# Fitting a nanobody to UPF0235 protein azo3464

The surface this nanobody covers on azo3464, a bacterial UPF0235 protein, runs from a polar loop, across a pair of strand segments, to a helical patch rich in hydrophobic side chains. All structures here are computed, and every verdict on binding is a prediction from those models, not a measurement.

Target sequence: MADWVREAADGSLTLTLHIQPGARQTGFAGLHGEAMKIRLAAPPVDGKANAALCAFLADFCEVPKSAVTLVSGETSRAKRVRVETKTPGLAGRLRALG

Starting nanobody: EVQLQASGGGLVQAGGSLRLSCAASGRIFSFFTMAWFRQAPGKEREFVTAINRYGDGTSYTDSVKGRFTISRDNAKNTVYLEMNSLKPEDTAVYYCATLLGIGPVGDLREDDFLYWGQGTQVTVSS

Computed backbone of the complex, before any changes:
């Protein structure tokens, strides 16, 4: 069964996201198909939106920004992001949002 | 799933005080903006107050400034609304809410919030 949080054996996570830039507030906005929708209070300019996305996820996951990497979708609303983490239970906390 | 539980409402005389609580599931509470809204009979739900993730940024609607205080205890995953000098016009169902996000607490609207607790009734008698 596919879900928006995929765990690798090393504990890293790959998140499948649908991004809405230009929003009033940054936050998780529930499932959108197979992806988690994230609203971003950032302009719909790829560099700014991508930076805001990675900063938000690093903050939520309690990892450095360098641990959050955009894997695909640099110019697309459909994005995949990798989070390098050793935090136990993080995948479950993320899944609880949807 | 995100769950919020509001409690602490009741009947109180004008000039009295109440403390409302909003408990959230898990650790996700400490990363989000939290707010209180209220709905009086026959009226639309209105913003009352909000607090940022750190507890150092707050906002209040004008009619409650100086009387209501929002605070949070992240160790207990709980937000509080201390209501003093209550007036009959404060009578409403009070709701806590979160937007599952981070940001400034000014200029927040009802439709910015995606998750809502059950309401708790506050009744202020004259």
């Amino acid at each position: 069964m596919a879900d928006w949080v995929r765990e690798a054996a090393d504990g890293s996570l790959t998140l499948t996201l649908h991004i809405q830039p230009g929003a009033r507030q940054t936050g998780f906005a529930g499932l959108h198909g197979e992806a988690m929708k994230i609203r971003l209070a950032a302009p719909p300019v790829d560099g700014k939106a991508n930076a805001a996305l990675c900063a938000f996820l690093a903050d939520f996951c309690e990892v450095p920004k360098s641990a959050v990497t955009l894997v695909s979708g640099e110019t697309s609303r459909a994005k995949r992001v990798r989070v390098e983490t050793k935090t136990p239970g993080l995948a479950g906390r993320l899944r609880a949002l949807g | 799933e995100v769950q919020l539980q509001a409690s602490g409402g009741g009947l109180v005389q004008a000039g009295g005080s109440l403390r409302l609580s909003c408990a959230a599931s898990g650790r996700i509470f400490s990363f989000f903006t939290m707010a209180w809204f209220r709905q009086a009979p026959g009226k639309e739900r209105e913003f009352v107050t909000a607090i940022n993730r750190y507890g150092d940024g707050t906002s209040y609607t004008d009619s409650v400034k100086g009387r209501f205080t929002i605070s949070r205890d992240n160790a207990k995953n709980t937000v509080y609304l201390e209501m003093n000098s209550l007036k009959p016009e404060d009578t409403a169902v009070y709701y806590c809410a979160t937007l599952l996000g981070i940001g400034p607490v000014g200029d927040l609207r009802e439709d910015d919030f995606l998750y809502w607790g059950q309401g708790t009734q506050v009744t202020v008698s004259s």

Numbering is sequential along each chain and follows no antibody scheme. On the target, the loop holds Arg24, Gln25 and Thr26, the strands carry Phe28, Ala29 and Arg39, and the helices present Phe56, Asp59, Phe60 and Leu97. The nanobody's CDR3 lies along the loop and strands, CDR1 covers the helical patch, and Arg53 of CDR2 forms a salt bridge with the target's Asp59. All mutations are in the nanobody, and each variant is built on the best design so far and compared with it.

## The helical patch and its surroundings

What does I102V, in CDR3, do? Predicted binding is essentially unchanged. Valine keeps both of isoleucine's interactions, a backbone-to-backbone hydrogen bond with the target's Thr26 and a contact with its Phe56. Both side chains branch at the beta carbon, and isoleucine's extra carbon seems to add little. The starting design stays in place.

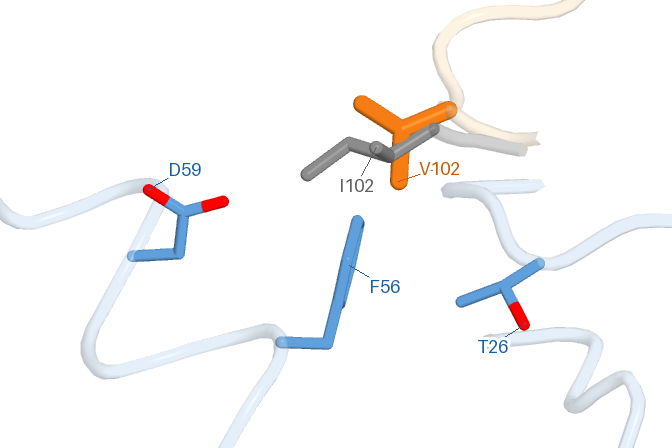
I102V beside the target's Thr26, Phe56 and Asp59, with the old side chain gray, the new one orange and target residues blue. Dashes in these pictures mark polar contacts in a single prediction; the description keeps to bonds found in a majority of the models.

How do D111E and L114K fare together, farther along CDR3? They improve predicted binding, and both are carried forward. The local contacts do not explain why. Asp111 grazed the target's Arg39, while Glu111 has no steady partner, and Leu114 lay against the target's Ala29 and Arg39, while Lys114 only brushes Ala29. Elsewhere, the nanobody's Phe32 gains contact with the target's Leu97, and some contact with its Arg24 is lost.

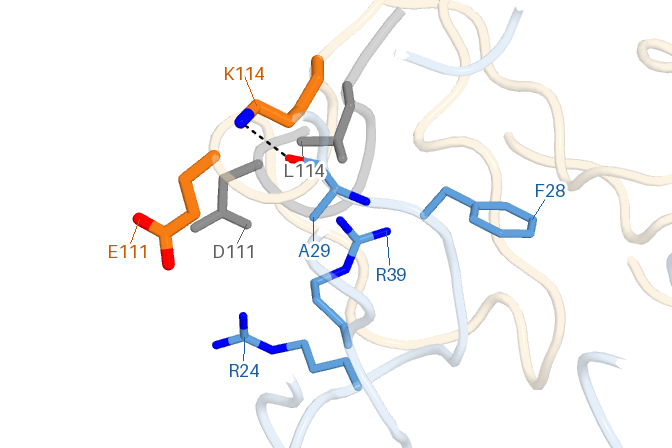
D111E and L114K with the target's Arg24, Phe28, Ala29 and Arg39.

What follows from I28V and F31Y in CDR1? Predicted binding is reduced, so neither is kept. Ile28 touched the target's Phe60, whereas the shorter valine meets Leu97 instead. Tyr31 retains phenylalanine's contacts with the target's Phe56, Asp59 and Phe60 and adds a hydrogen bond to Asp59. Either mutation could be responsible, but an added hydrogen bond evidently does not guarantee a gain.

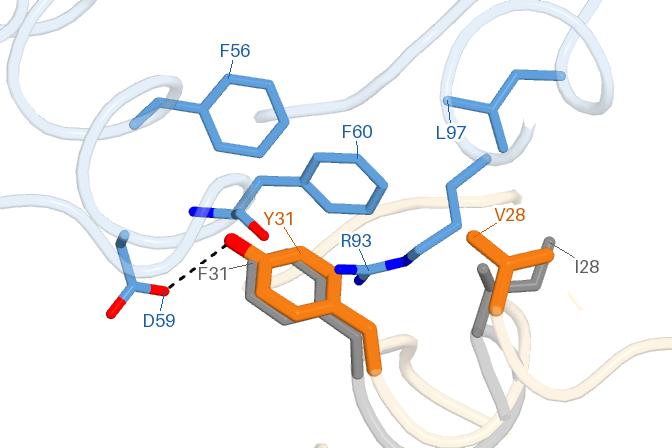
I28V and F31Y with the target's Phe56, Asp59, Phe60, Arg93 and Leu97.

And if CDR3 carries I102H? This variant has reduced predicted binding and is set aside. Histidine loses isoleucine's backbone bond to the target's Thr26 and its contact with Phe56, only skimming Gln25, Thr26 and Asp59. The nanobody's Phe32 also leaves the target's Phe28, Phe60 and Leu97, though CDR3 gains contacts with Arg24 and Arg39. A polar ring probably fits this hydrophobic site poorly and unsettles its neighbours.

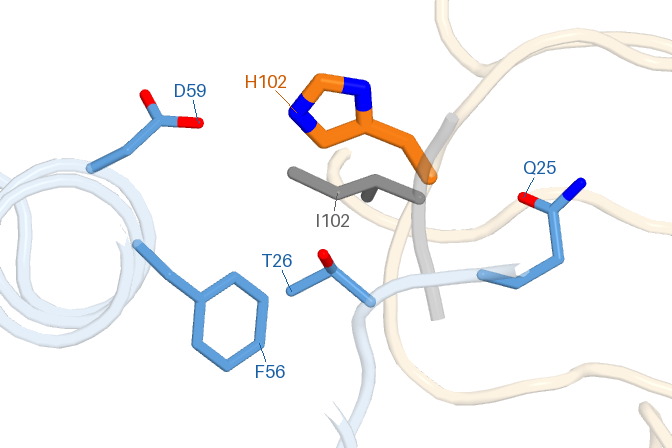
I102H with the target's Gln25, Thr26, Phe56 and Asp59.

## From the target's polar loop to its helices

What comes of pairing G57S in CDR2 with L99T in CDR3? Predicted binding is improved, making this the best design so far. Position 57 has no steady target contact before or after. Thr99 keeps leucine's backbone hydrogen bond to the target's Arg39 but gives up its contact with Gln25. Meanwhile the nanobody's Val2, Arg109 and Asp112 gain contacts with the target's Ala96, Arg24 and Arg39, respectively. The smaller residue may let CDR3 settle differently, although the serine's share is unknown.

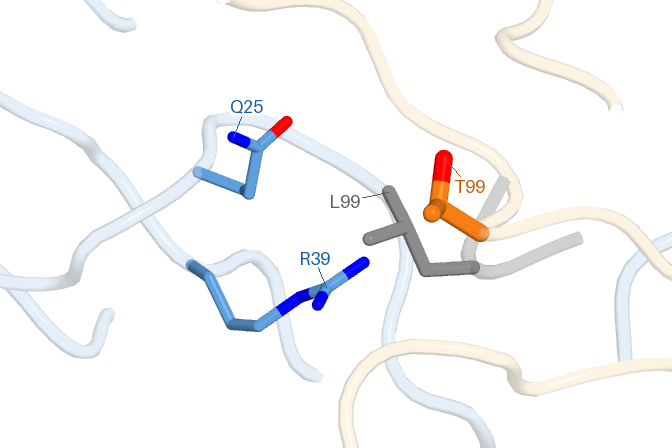
L99T with the target's Gln25 and Arg39.

What is the effect of F31I alone, in CDR1? Predicted binding falls sharply, and the variant cannot be placed reliably on the target. Phe31 lay across the target's Phe56, Asp59 and Phe60. Isoleucine is also hydrophobic, but it probably cannot replace a broad, flat ring against those aromatic side chains. Phe31 stays.

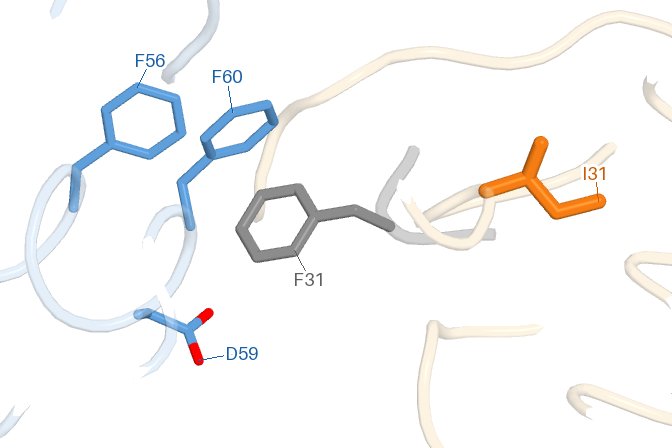
F31I with the target's Phe56, Asp59 and Phe60.

How does CDR3 respond to L108R with D112L? The pair greatly reduces predicted binding and is dropped. Leu108 rested on the target's Gln25, and Asp112 made a salt bridge with its Arg24 and a backbone bond to its Arg39. Neither replacement holds a steady contact. The nanobody's Glu111 and Lys114, which engage Arg24 and Arg39 in the best design so far, let go too. Removing an acid and adding a base near the target's arginines plausibly hurts, though the two effects cannot be separated.

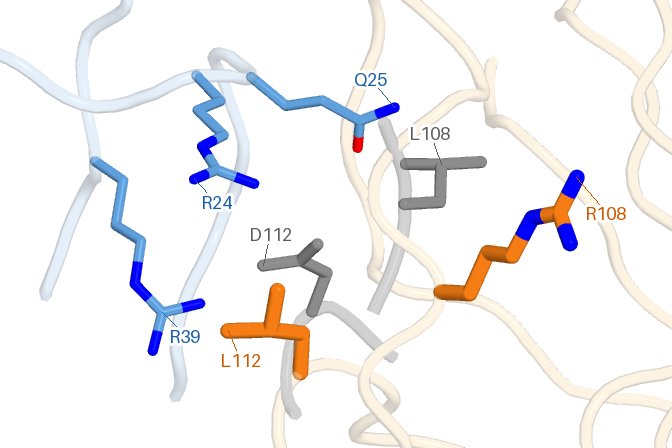
L108R and D112L with the target's Arg24, Gln25 and Arg39.

What about R109N, in the same stretch of CDR3? With it, predicted binding is improved, and it joins the best design so far. Arg109 pressed against the target's Arg24, putting like charges together. Neutral asparagine makes only glancing contact, which likely relieves the repulsion. The nanobody's Thr33 and Thr99 also gain hydrogen bonds to the target's Gln25.

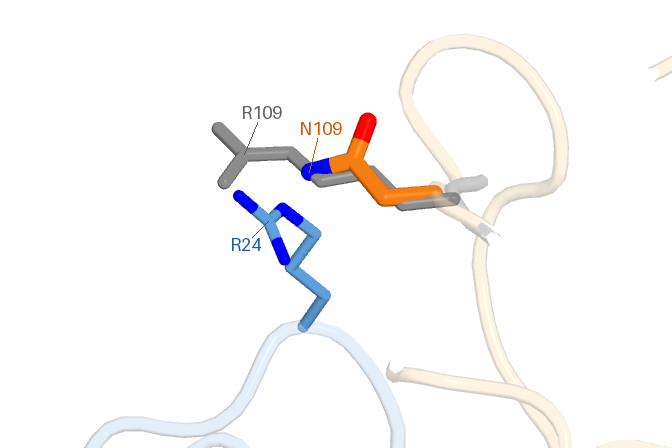
R109N beside the target's Arg24.

## CDR3 around the target's Gln25

Where does T99P take the design? Predicted binding is reduced, and threonine stays. Proline preserves the contact with the target's Gln25 and the backbone bond to its Arg39, but has no hydroxyl and loses the hydrogen bond to Gln25. The nanobody's Ile102 gains a backbone bond to Gln25, while its Arg27 loses a salt bridge with the target's Glu62. These losses seem to outweigh the gain.

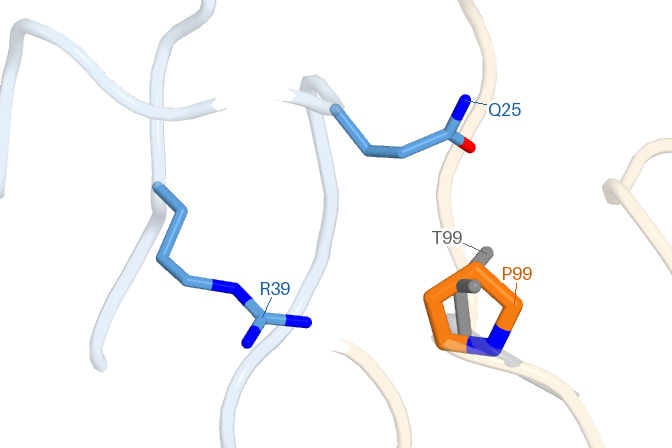
T99P with the target's Gln25 and Arg39.

What happens when F32L in CDR1 accompanies I102W in CDR3? Predicted binding is much reduced, with no dependable model of the complex, and both are discarded. Phe32 spanned the target's Phe28, Phe60 and Leu97, while Ile102 met its Thr26 and Phe56. Leucine may leave a gap and tryptophan may crowd the site, but this variant cannot tell us which matters.

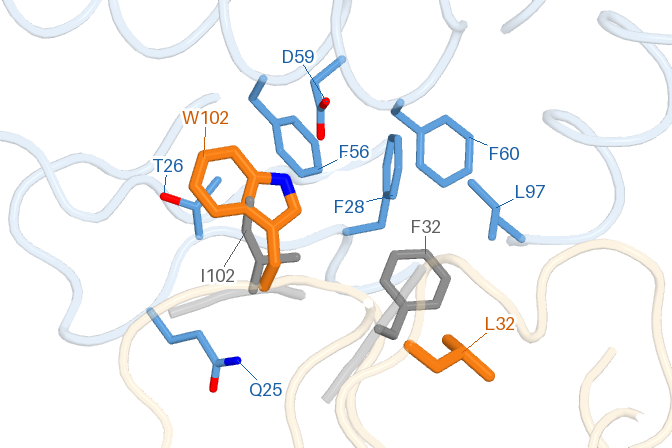
F32L and I102W with the target's Gln25, Thr26, Phe28, Phe56, Asp59, Phe60 and Leu97.

How does T99Y compare? It brings a steep drop in predicted binding and is not kept. No trustworthy binding arrangement emerges to replace threonine's hydrogen bonds with the target's Gln25 and Arg39. Tyrosine also has a hydroxyl, but carries it on a long, rigid ring that is probably too bulky here.

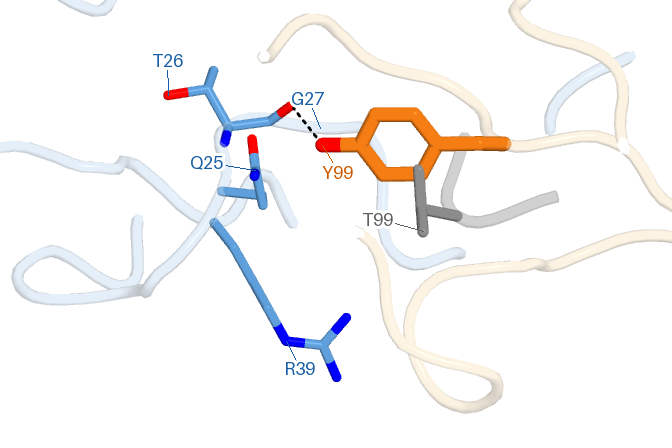
T99Y with the target's Gln25, Thr26, Gly27 and Arg39.

What does P104L do in the middle of CDR3? Predicted binding is greatly reduced, and the modelled placement becomes uncertain. Pro104 made a backbone hydrogen bond to the target's Gln25. Leucine could in principle do the same, so proline's value may lie in holding the loop in shape. The proline is retained.

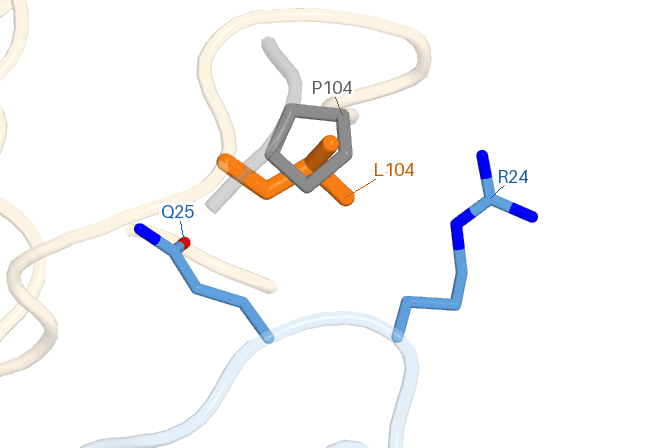
P104L with the target's Arg24 and Gln25.

What results from G101S, a few residues earlier? A large reduction in predicted binding rules it out. Gly101 lightly touched the target's Gln25, Thr26, Gly27 and Arg39. Serine gains a hydrogen bond to Gln25, and the nanobody's Leu100 reaches the target's Leu97, but its Thr33 and Thr99 lose their bonds to Gln25. Even a small side chain here appears to disrupt the existing network.

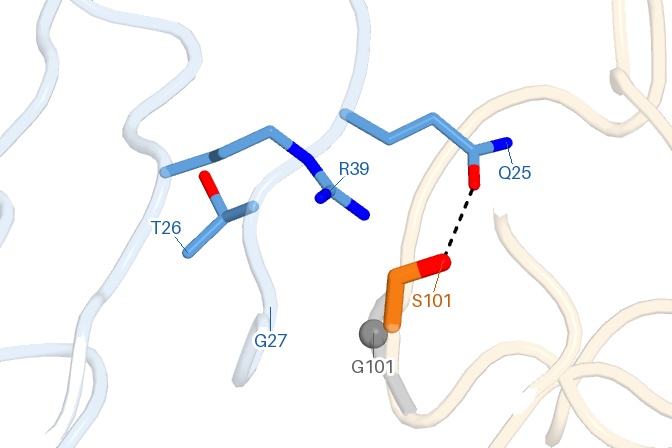
G101S with the target's Gln25, Thr26, Gly27 and Arg39.

## CDR3 along the target's loop and strand

How do I102L and N109Q perform together in CDR3? Predicted binding is far lower, no reliable complex is found, and neither is adopted. Ile102 engaged the target's Thr26 and Phe56, whereas Asn109 only grazed its Arg24. Since valine is tolerated at 102, leucine's lack of beta branching is a reasonable suspect, but the longer glutamine may also contribute.

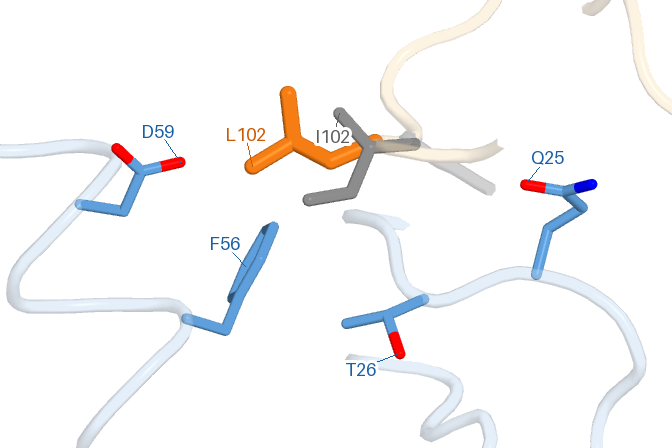
I102L with the target's Gln25, Thr26, Phe56 and Asp59.

What is the result of I28W in CDR1 with L100F in CDR3? This variant shows strongly reduced predicted binding, has no convincing position on the target and is left behind. In the best design so far, Ile28 touches the target's Arg93, and Leu100 lies against its Phe28, with which it shares a backbone hydrogen bond. Either larger ring might push the surfaces apart.

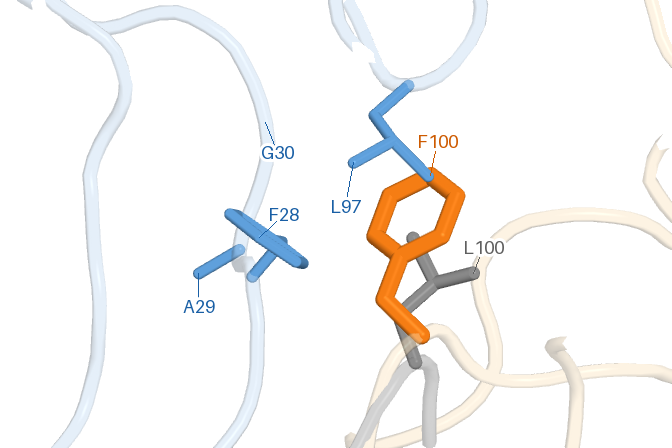
L100F with the target's Phe28, Ala29, Gly30 and Leu97.

And what of T99V, which trades a hydroxyl for a methyl group? Predicted binding is reduced by a wide margin, so Thr99 remains. Valine loses the hydrogen bonds to the target's Gln25 and Arg39 and only brushes Gln25 and Phe28. The salt bridges from the nanobody's Glu111 and Asp112 to the target's Arg24 vanish, although Asp107 forms one. The hydroxyl likely matters, but cannot be the whole story: proline also lacks it and costs less, perhaps because it keeps the backbone bond to Arg39.

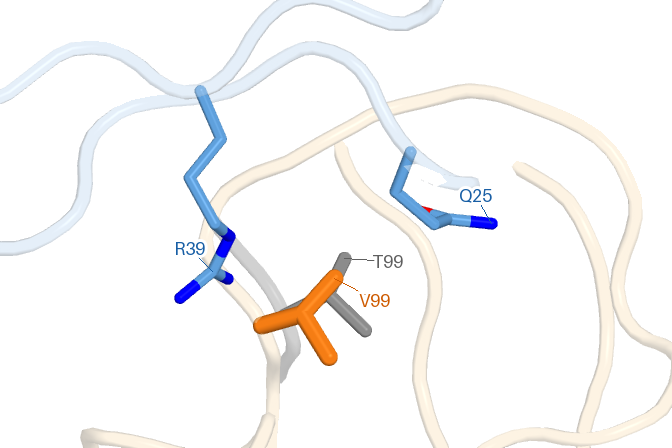
T99V with the target's Gln25 and Arg39.

## What the target wants

The best design overall carries G57S, L99T, R109N, D111E and L114K. Its modelled interface is confident, and its predicted binding is far better than that of the start.

Final nanobody: EVQLQASGGGLVQAGGSLRLSCAASGRIFSFFTMAWFRQAPGKEREFVTAINRYGDSTSYTDSVKGRFTISRDNAKNTVYLEMNSLKPEDTAVYYCATTLGIGPVGDLNEEDFKYWGQGTQVTVSS

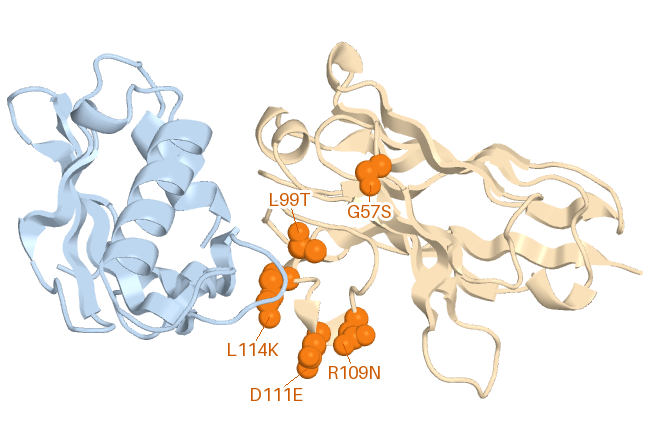
The whole final complex, with the target pale blue, the nanobody pale orange and the side chains that differ from the start as orange spheres.

Over the target's Phe28, Phe56, Phe60 and Leu97, the predictions favor keeping the nanobody's Phe31, Phe32 and Leu100, with isoleucine or valine at 102. The evidence is most direct at 31 and 102, since 32 and 100 change only in paired mutations. Leu100 and Ile102 also bond backbone to backbone with the target's Phe28 and Thr26.

Around the target's Gln25, the models favor threonine at 99, glycine at 101 and proline at 104, which appear to support a network of hydrogen bonds. Near its Arg24, they favor acidic Glu111 and Asp112 and a neutral asparagine at 109.

The predictions argue against positive charge facing the target's Arg24, bulky rings along the nanobody's 99 to 102 stretch, and new hydrogen bonds that displace existing ones. Even swaps that look conservative, such as threonine to valine or glycine to serine, can carry a large predicted cost on this surface.